Side-chain choices for a minibinder against a Chlorella expressed protein

The starting design is a 78-residue, three-helix minibinder that lies across a largely hydrophobic, helical surface of an expressed protein from Chlorella.

Target: MGFEIDENVLLKVSGVGAIAYCAFAAAAPREFHNTFMTSTAPLSAAAWRYHGTVGMMETKKDMLKVAGVGWLACAAQNAYNGYSKASLQANPTQPKEIATANAIGQAVLGSLCLMKGFDCC

Starting design: ELMDALYDLMRAAMRALQRVLLEQAGGDPAAEQEINAQLQALQDFFEVQIFIFYYFFFDDDDDDLRRRFRRRFRRRRR

Computed backbone of the complex, before any changes:
């Protein structure tokens, strides 16, 4: 039988993860950009503004849904950066193994958050 | 107080990224517009996640912080 992950644990991991990425960008912006921001994709801007309403975050389930969409958007952006013709700023020195590991982790975290947010199995 | 520090960290990260990315764009307005849109989306992501983290784990009974976040986030949606 599978494991059931606690909602509070997922929300804590999501928050700590986001803070860690934010600190990474502040401390090493060139490495952050080189790893995660080598192309343009407007899809996350509209989705984030639409789903970021405070009214959608009244319960832990709502917050899990918002966090899940956010992490999946990040994973999609990272996959796009790794496999598309990137923007004119594409960097051939991208640490693809690190970027891929982060995209996988973001996809797993986002999927778990959405599953708990919708009570899906 | 911690909330303000986390938002200041986020703003510092966004300014640092903007500086690096705009330098690499070399003054191309189309590239600059795309970079700014991407940074805005990233900033929205960080802001929401910081709110969720702080609300659930550092502000047990203070609904005032949630109301302040709603006001701040609404202004940014416009």
């Amino acid at each position: 039988m599978g494991f059931e992950i606690d909602e509070n644990v997922l929300l804590k991991v999501s928050g700590v993860g986001a803070i860690a990425y934010c600190a990474f960008a502040a401390a090493a912006p060139r490495e952050f950009h080189n790893t995660f921001m080598t192309s343009t994709a407007p899809l996350s801007a509209a989705a984030w503004r639409y789903h970021g309403t405070v009214g959608m975050m009244e319960t832990k389930k709502d917050m899990l849904k918002v966090a899940g969409v956010g992490w999946l958007a990040c994973a999609a952006q990272n996959a796009y950066n790794g496999y598309s013709k990137a923007s004119l700023q594409a960097n051939p020195t991208q640490p693809k193994e690190i970027a891929t590991a982060n995209a996988i982790g973001q996809a797993v975290l986002g999927s778990l958050c959405l599953m708990k947010g919708f009570d899906c199995c | 107080e911690l909330m303000d520090a986390l938002y200041d960290l986020m703003r510092a990260a966004m300014r640092a990224l903007q500086r690096v990315l705009l330098e690499q764009a070399g003054g191309d307005p189309a590239a600059e517009q795309e970079i700014n849109a991407q940074l805005q989306a990233l900033q929205d992501f960080f802001e929401v996640q910081i709110f969720i983290f702080y609300y659930f784990f550092f502000d047990d009974d203070d609904d005032d912080l949630r109301r302040r976040f709603r006001r701040r986030f609404r202004r940014r949606r416009r």

Binder helix 1 follows the target from Ile19 to Met37. Helix 2 lays a row of mostly nonpolar side chains across several target helices, and helix 3 sits by target Val54, Met57 and Glu58. All structures and binding outcomes here are computed, and none has been measured. Each design is built on, and compared with, the best one so far, called the template.

1. M10V changes a residue resting on target Cys22, and F73H one resting on target Val54. The pair outperforms the start in silico and becomes the template. Val10 keeps its partner, His73 moves to target His51, and binder Leu9, Gln49 and Ile50 gain contacts. Smaller side chains may let the helices settle differently, though neither mutation can be credited alone.

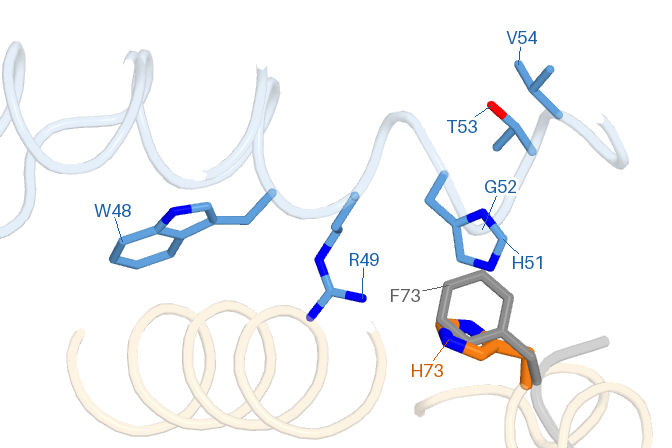
F73H near target His51 and Val54, with the old side chain in gray, the new one in orange and target residues in blue. Only one of the repeated predictions is pictured each time, with dashes for its possible hydrogen bonds; the description keeps to bonds found in a majority of the models.

2. E34L replaces a helix 2 glutamate that has no lasting contact with the target. Predicted affinity is essentially unchanged, so the template stays. Leu34 reaches target Thr40 while binder Phe69 loses target Met57, perhaps an even trade.

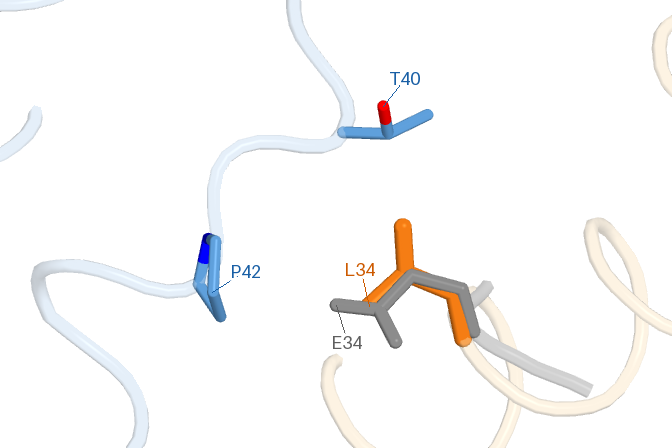
E34L beside target Thr40 and Pro42.

3. V20T, E32Q, A41Q and Q49F come together. Val20 touches target Pro29, Arg30 and His33, Glu32 has no regular partner, Ala41 meets target Trp48, and Gln49 hydrogen-bonds to target Ser14. The design underperforms in silico and is dropped. Its placement is too uncertain to read contacts from, but phenylalanine cannot supply the glutamine's hydrogen bond, which is one possible cost.

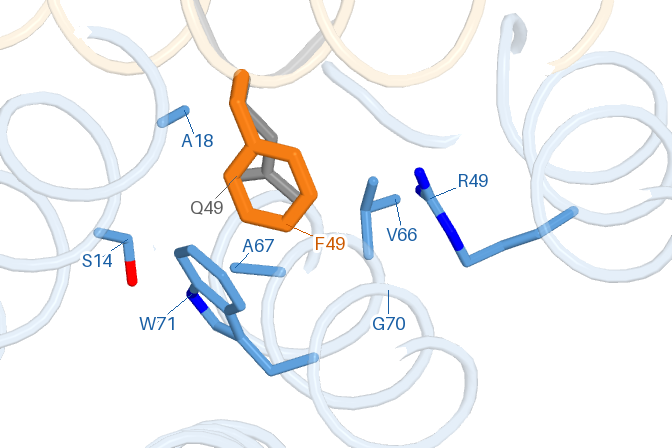
Q49F among target Ser14, Ala18 and Ala67.

4. L42I alters a leucine against target Met37 and Trp48, while R66F removes an arginine hydrogen-bonded to the backbone of target Met57. Predicted affinity is lower, and neither is kept. Ile42 retains only target Met37, and Phe66 lies on target Met63. The new nonpolar contact may not repay the lost hydrogen bond and tryptophan packing.

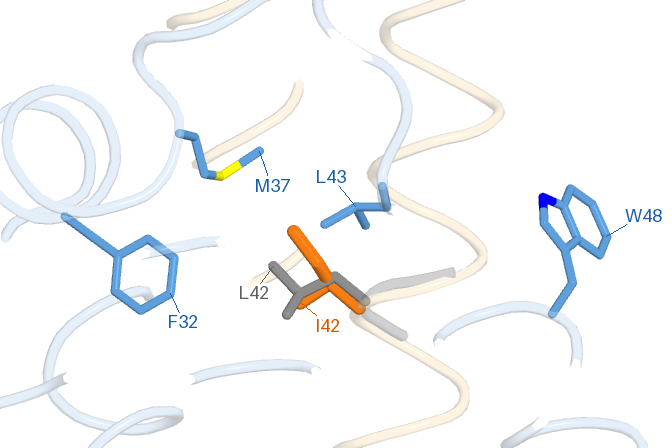
L42I with target Phe32, Met37 and Trp48.

5. F56M swaps a ring near the end of helix 2 that contacts target Asn8, Leu11 and Lys60. This single mutation is predicted to boost binding and joins the template. Met56 touches target Asn8, Leu11 and Lys12, while binder Tyr55 picks up target Lys60 and binder Phe51 gains target Met63. A flexible chain probably fits here more easily, leaving room for the neighboring rings.

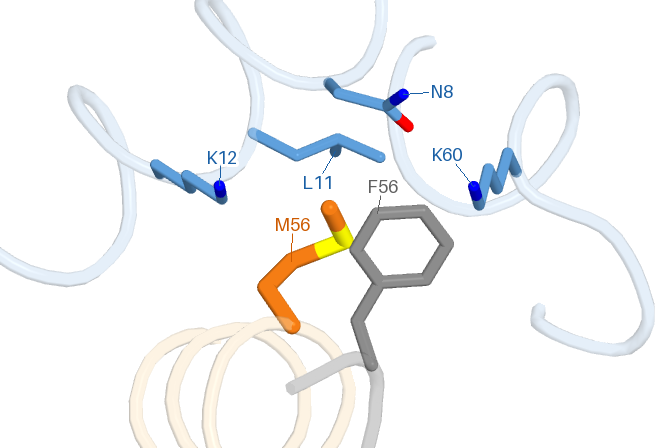
F56M surrounded by target Asn8, Leu11, Lys12 and Lys60.

6. A13V, A16K, F53Y and H73K span all three helices. Ala13 faces target Ala25 and Ala26, Ala16 meets target Pro29, Phe53 covers target Gly15, Val16 and Ile19, and His73 now touches target Val54. Predicted affinity is far lower, and the template stands. No reliable arrangement emerges. Extra bulk or polarity at close nonpolar contacts could be responsible, but the culprit is unclear.

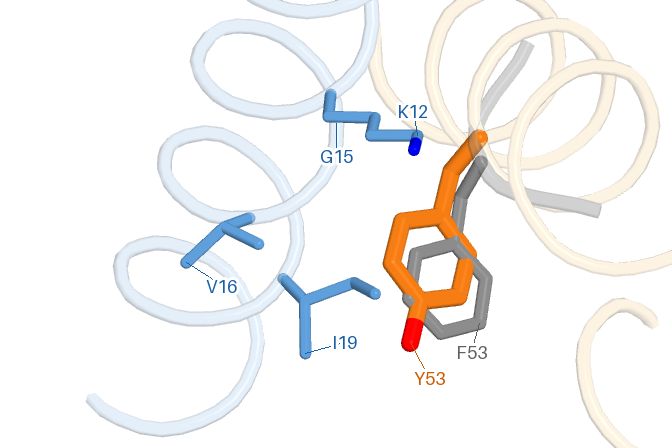
F53Y over target Gly15, Val16 and Ile19.

7. A13S and F53L revisit two of those sites, joined by L42M, where leucine meets target Phe32, Met37 and Trp48, and F69Y, where phenylalanine meets target Val54 and Met57. The set is predicted to diminish binding and is discarded. Ser13 adds a hydrogen bond to the backbone of target Cys22, and Met42 keeps the same partners. However, Leu53 loses target Val16, Tyr69 loses target Met57, and binder Arg70 gives up its salt bridge to target Glu58. Those losses plausibly outweigh the new bond.

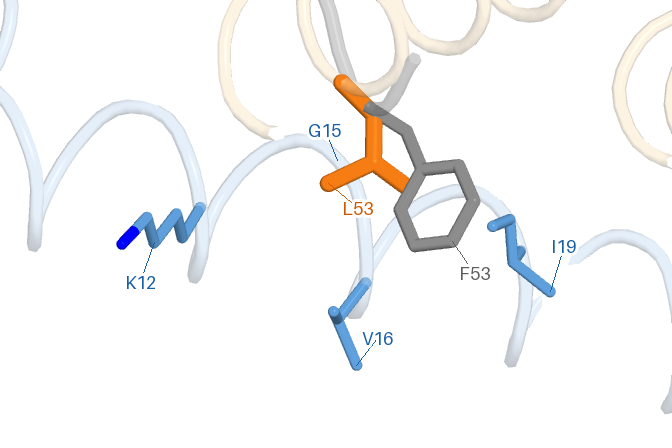
F53L alongside target Gly15, Val16 and Ile19.

8. L17H changes a leucine nestled among target Ala25, Pro29, Phe32 and Met37, and F57Y a ring on target Lys12 and Val16. In silico, the pair underperforms by a wide margin and is left behind. The binder cannot be placed with confidence. Burying polar histidine in a greasy patch is a likely cost, although the tyrosine may contribute.

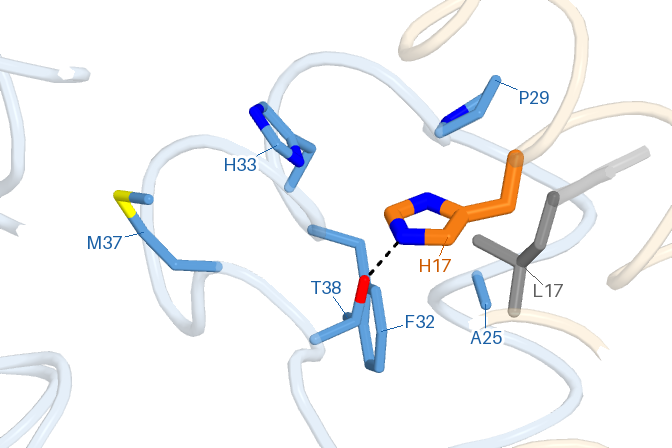
L17H amid target Ala25, Pro29, Phe32 and Met37.

9. F45L and F51V exchange two helix 2 aromatics. Phe45 sits among target Trp48, Gly70, Trp71 and Cys74, and Phe51 lies on target Met57 and Met63. Together they are predicted to diminish binding sharply, so both rings stay. There is no dependable model of this complex, but the smaller side chains may leave hydrophobic space unfilled.

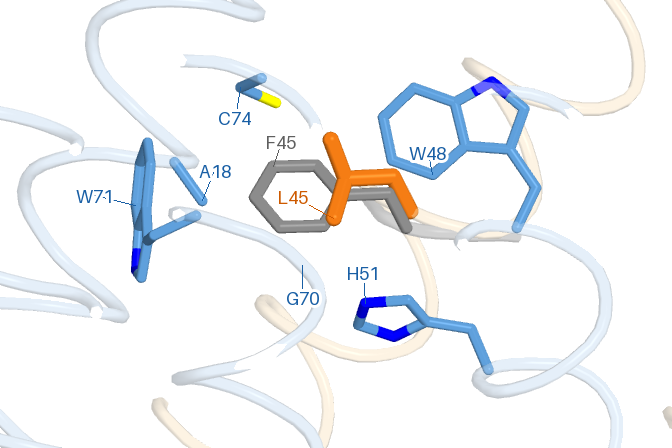
F45L with target Trp48, Gly70, Trp71 and Cys74.

10. A41L enlarges an alanine next to target Ala45 and Trp48. It underperforms the template in silico and is not adopted. Leu41 contacts target Ala47 instead, and binder Leu17, Phe46 and Phe51 all lose some packing. Leucine seems too large for this spot, nudging the rest of the interface away.

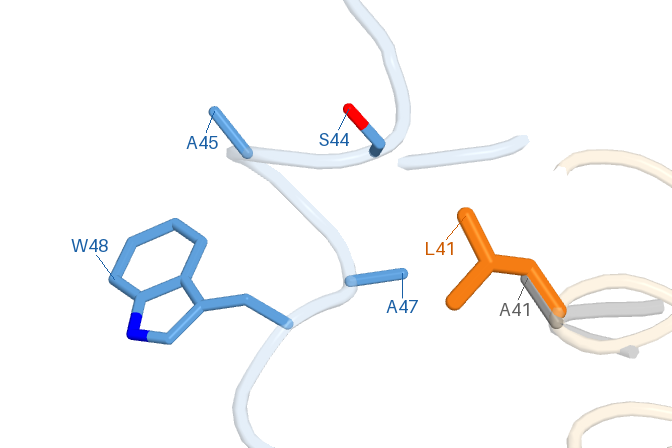
A41L near target Ala45, Ala47 and Trp48.

11. A16G removes a methyl group that rests on target Pro29, and E34A trims the glutamate with no stable partner. Predicted affinity is higher, making this the template. Gly16 only grazes target Pro29, Ala34 just brushes target Pro42 and Ala45, and binder Leu9 gains target Ala26. Such light contacts do not clearly explain the gain.

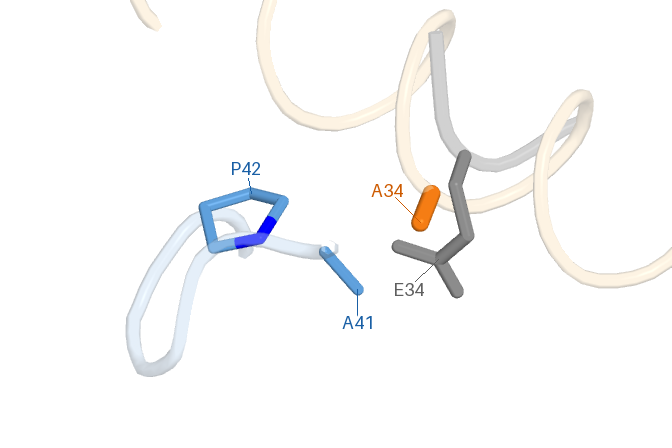
E34A next to target Ala41 and Pro42.

12. R11D, Q24E, A41V and R77H are combined. Arg11 has no persistent contact, Gln24 hydrogen-bonds to target His33, Ala41 touches target Trp48, and Arg77 skims target His51. The design outperforms the template in silico and replaces it. Glu24 keeps the hydrogen bond and adds packing on that histidine, while Asp11 and His77 make no lasting contact. Val41 reaches target Ala47 without giving up target Trp48, suggesting a better fit than leucine, though its contribution is not isolated.

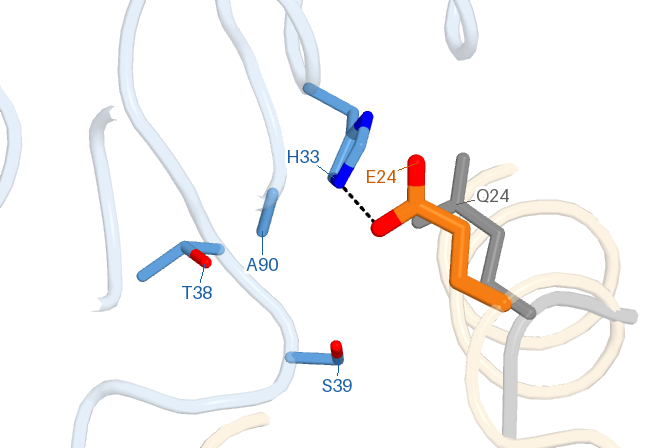
Q24E near target His33, Thr38 and Ser39.

13. A34E and H77R restore two starting residues at positions that currently have no steady hold on the target. The pair is predicted to diminish binding, leaving the template unchanged. Neither restored residue finds a partner, and binder Glu24 loses its packing on target His33. Any effect is probably indirect, since the mutated sites' own contacts explain nothing.

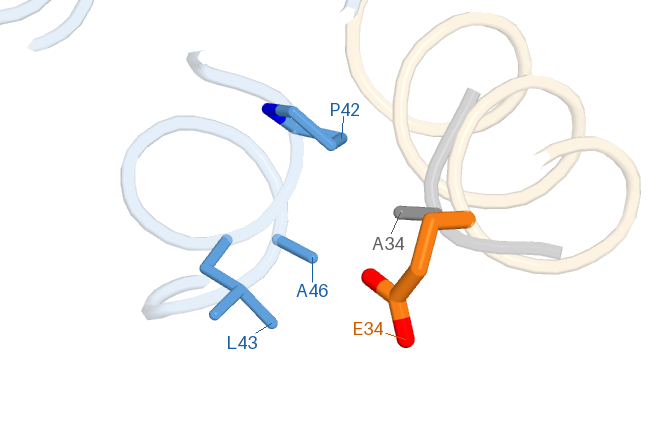
A34E beside target Pro42, Leu43 and Ala46.

14. Q38E charges a residue lying on target Met37, and V48A shortens one touching target Met57 and Val66. The design performs about like the template in silico and is not carried forward. Glu38 keeps its contact, while Ala48 holds only target Met57. The contact with target Val66 may be dispensable, unless the two mutations offset each other.

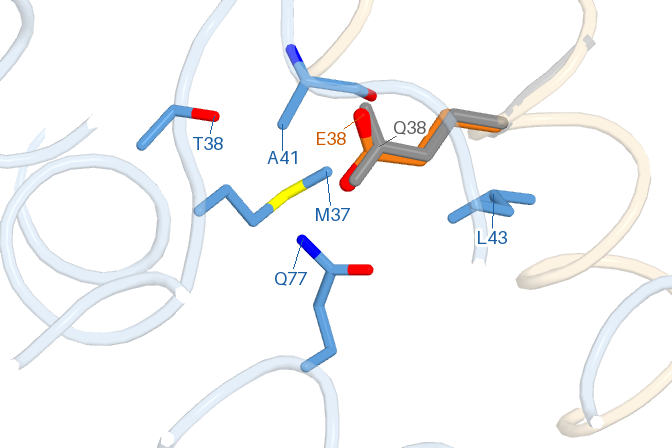
Q38E with target Met37, Thr38 and Gln77.

15. L6Q, L9P, F51T and Y55H affect two helices. Leu6 touches target Ile19, and Leu9 covers target Cys22, Ala23 and Ala26. Phe51 and Tyr55 share target Met63 and also reach target Met57 and Lys60, respectively. Predicted affinity is much lower, and the set is dropped. Gln6 and Thr51 disengage, Pro9 makes only glancing contact, and His55 keeps just target Met63. Lost hydrophobic packing is a likely cause, and proline may also distort helix 1.

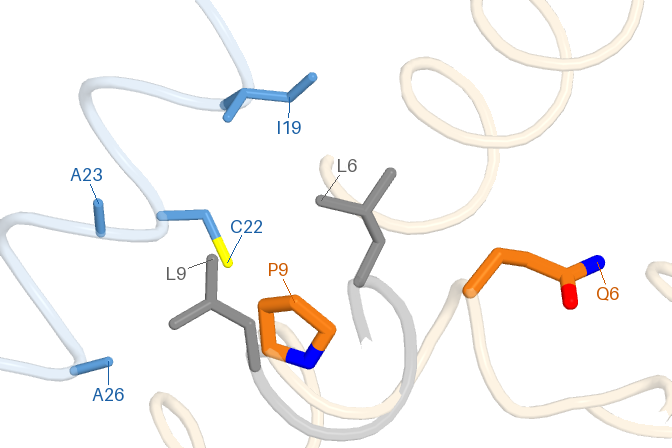
L9P and L6Q opposite target Ile19, Cys22, Ala23 and Ala26.

16. F46I replaces a ring on target Tyr21 and Cys22, and F51M the one on target Met57 and Met63. This design underperforms in silico, so the template holds. Ile46 keeps only target Cys22, and Met51 scarcely reaches target Val54 and Met57. Other contacts shift in both directions, apparently without making up for the rings' broad surfaces.

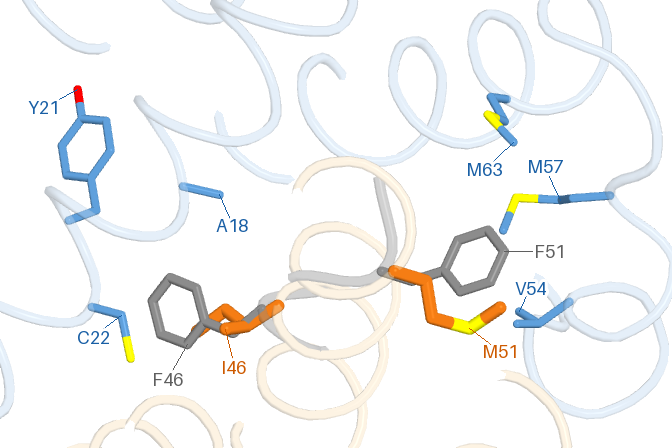
F46I and F51M with target Tyr21, Cys22, Met57 and Met63.

17. L9W changes the leucine on target Cys22, Ala23 and Ala26, and E23V a glutamate salt-bridged to target Arg30. Predicted affinity is lower, and neither is retained. Trp9 keeps the alanines but loses the cysteine, and Val23 has no stable partner. The missing salt bridge, the bulky indole or both could account for the result.

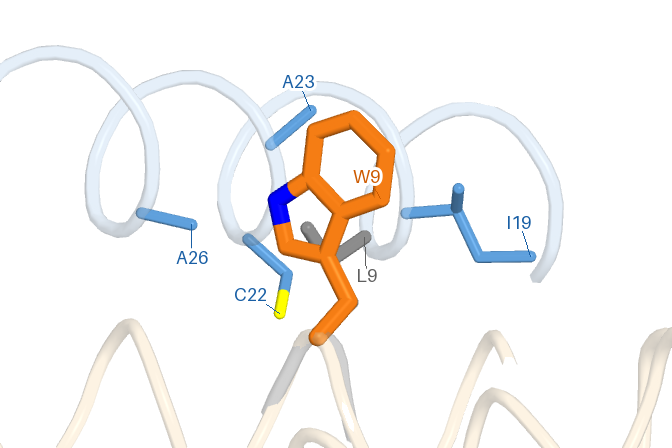
L9W facing target Cys22, Ala23 and Ala26.

The best overall is design 12, which far outperforms the start in silico and has a confidently modelled interface. It carries M10V, R11D, A16G, Q24E, E34A, A41V, F56M, F73H and R77H.

Final design: ELMDALYDLVDAAMRGLQRVLLEEAGGDPAAEQAINAQLQVLQDFFEVQIFIFYYMFFDDDDDDLRRRFRRRHRRRHR

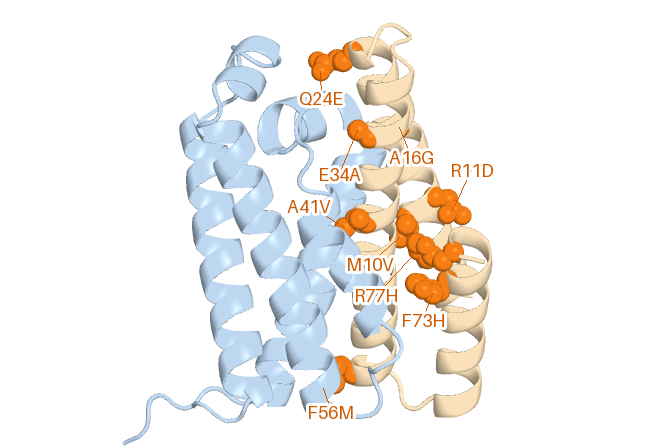
The whole final complex, with the target in pale blue, the binder in pale orange and side chains that differ from the start as orange spheres.

For this target, the predictions favor a broad hydrophobic face on binder helices 1 and 2. That means aliphatic side chains at Leu6, Leu9, Leu17 and Leu42, a small residue at Ala13, and aromatic rings at Phe45, Phe46, Phe51 and Phe53, although this evidence comes from grouped mutations. Single mutations give firmer advice: methionine is preferred to phenylalanine at binder position 56, and alanine to leucine at 41, where valine also appears to fit.

Around that face, the favored design keeps polar links from binder Glu23 to target Arg30, binder Glu24 to target His33, binder Gln49 to target Ser14, and binder Arg66 to the backbone of target Met57 and Glu58. The predictions argue against trading such links for hydrophobic bulk, shrinking the central rings, or putting polar residues or proline into the nonpolar face.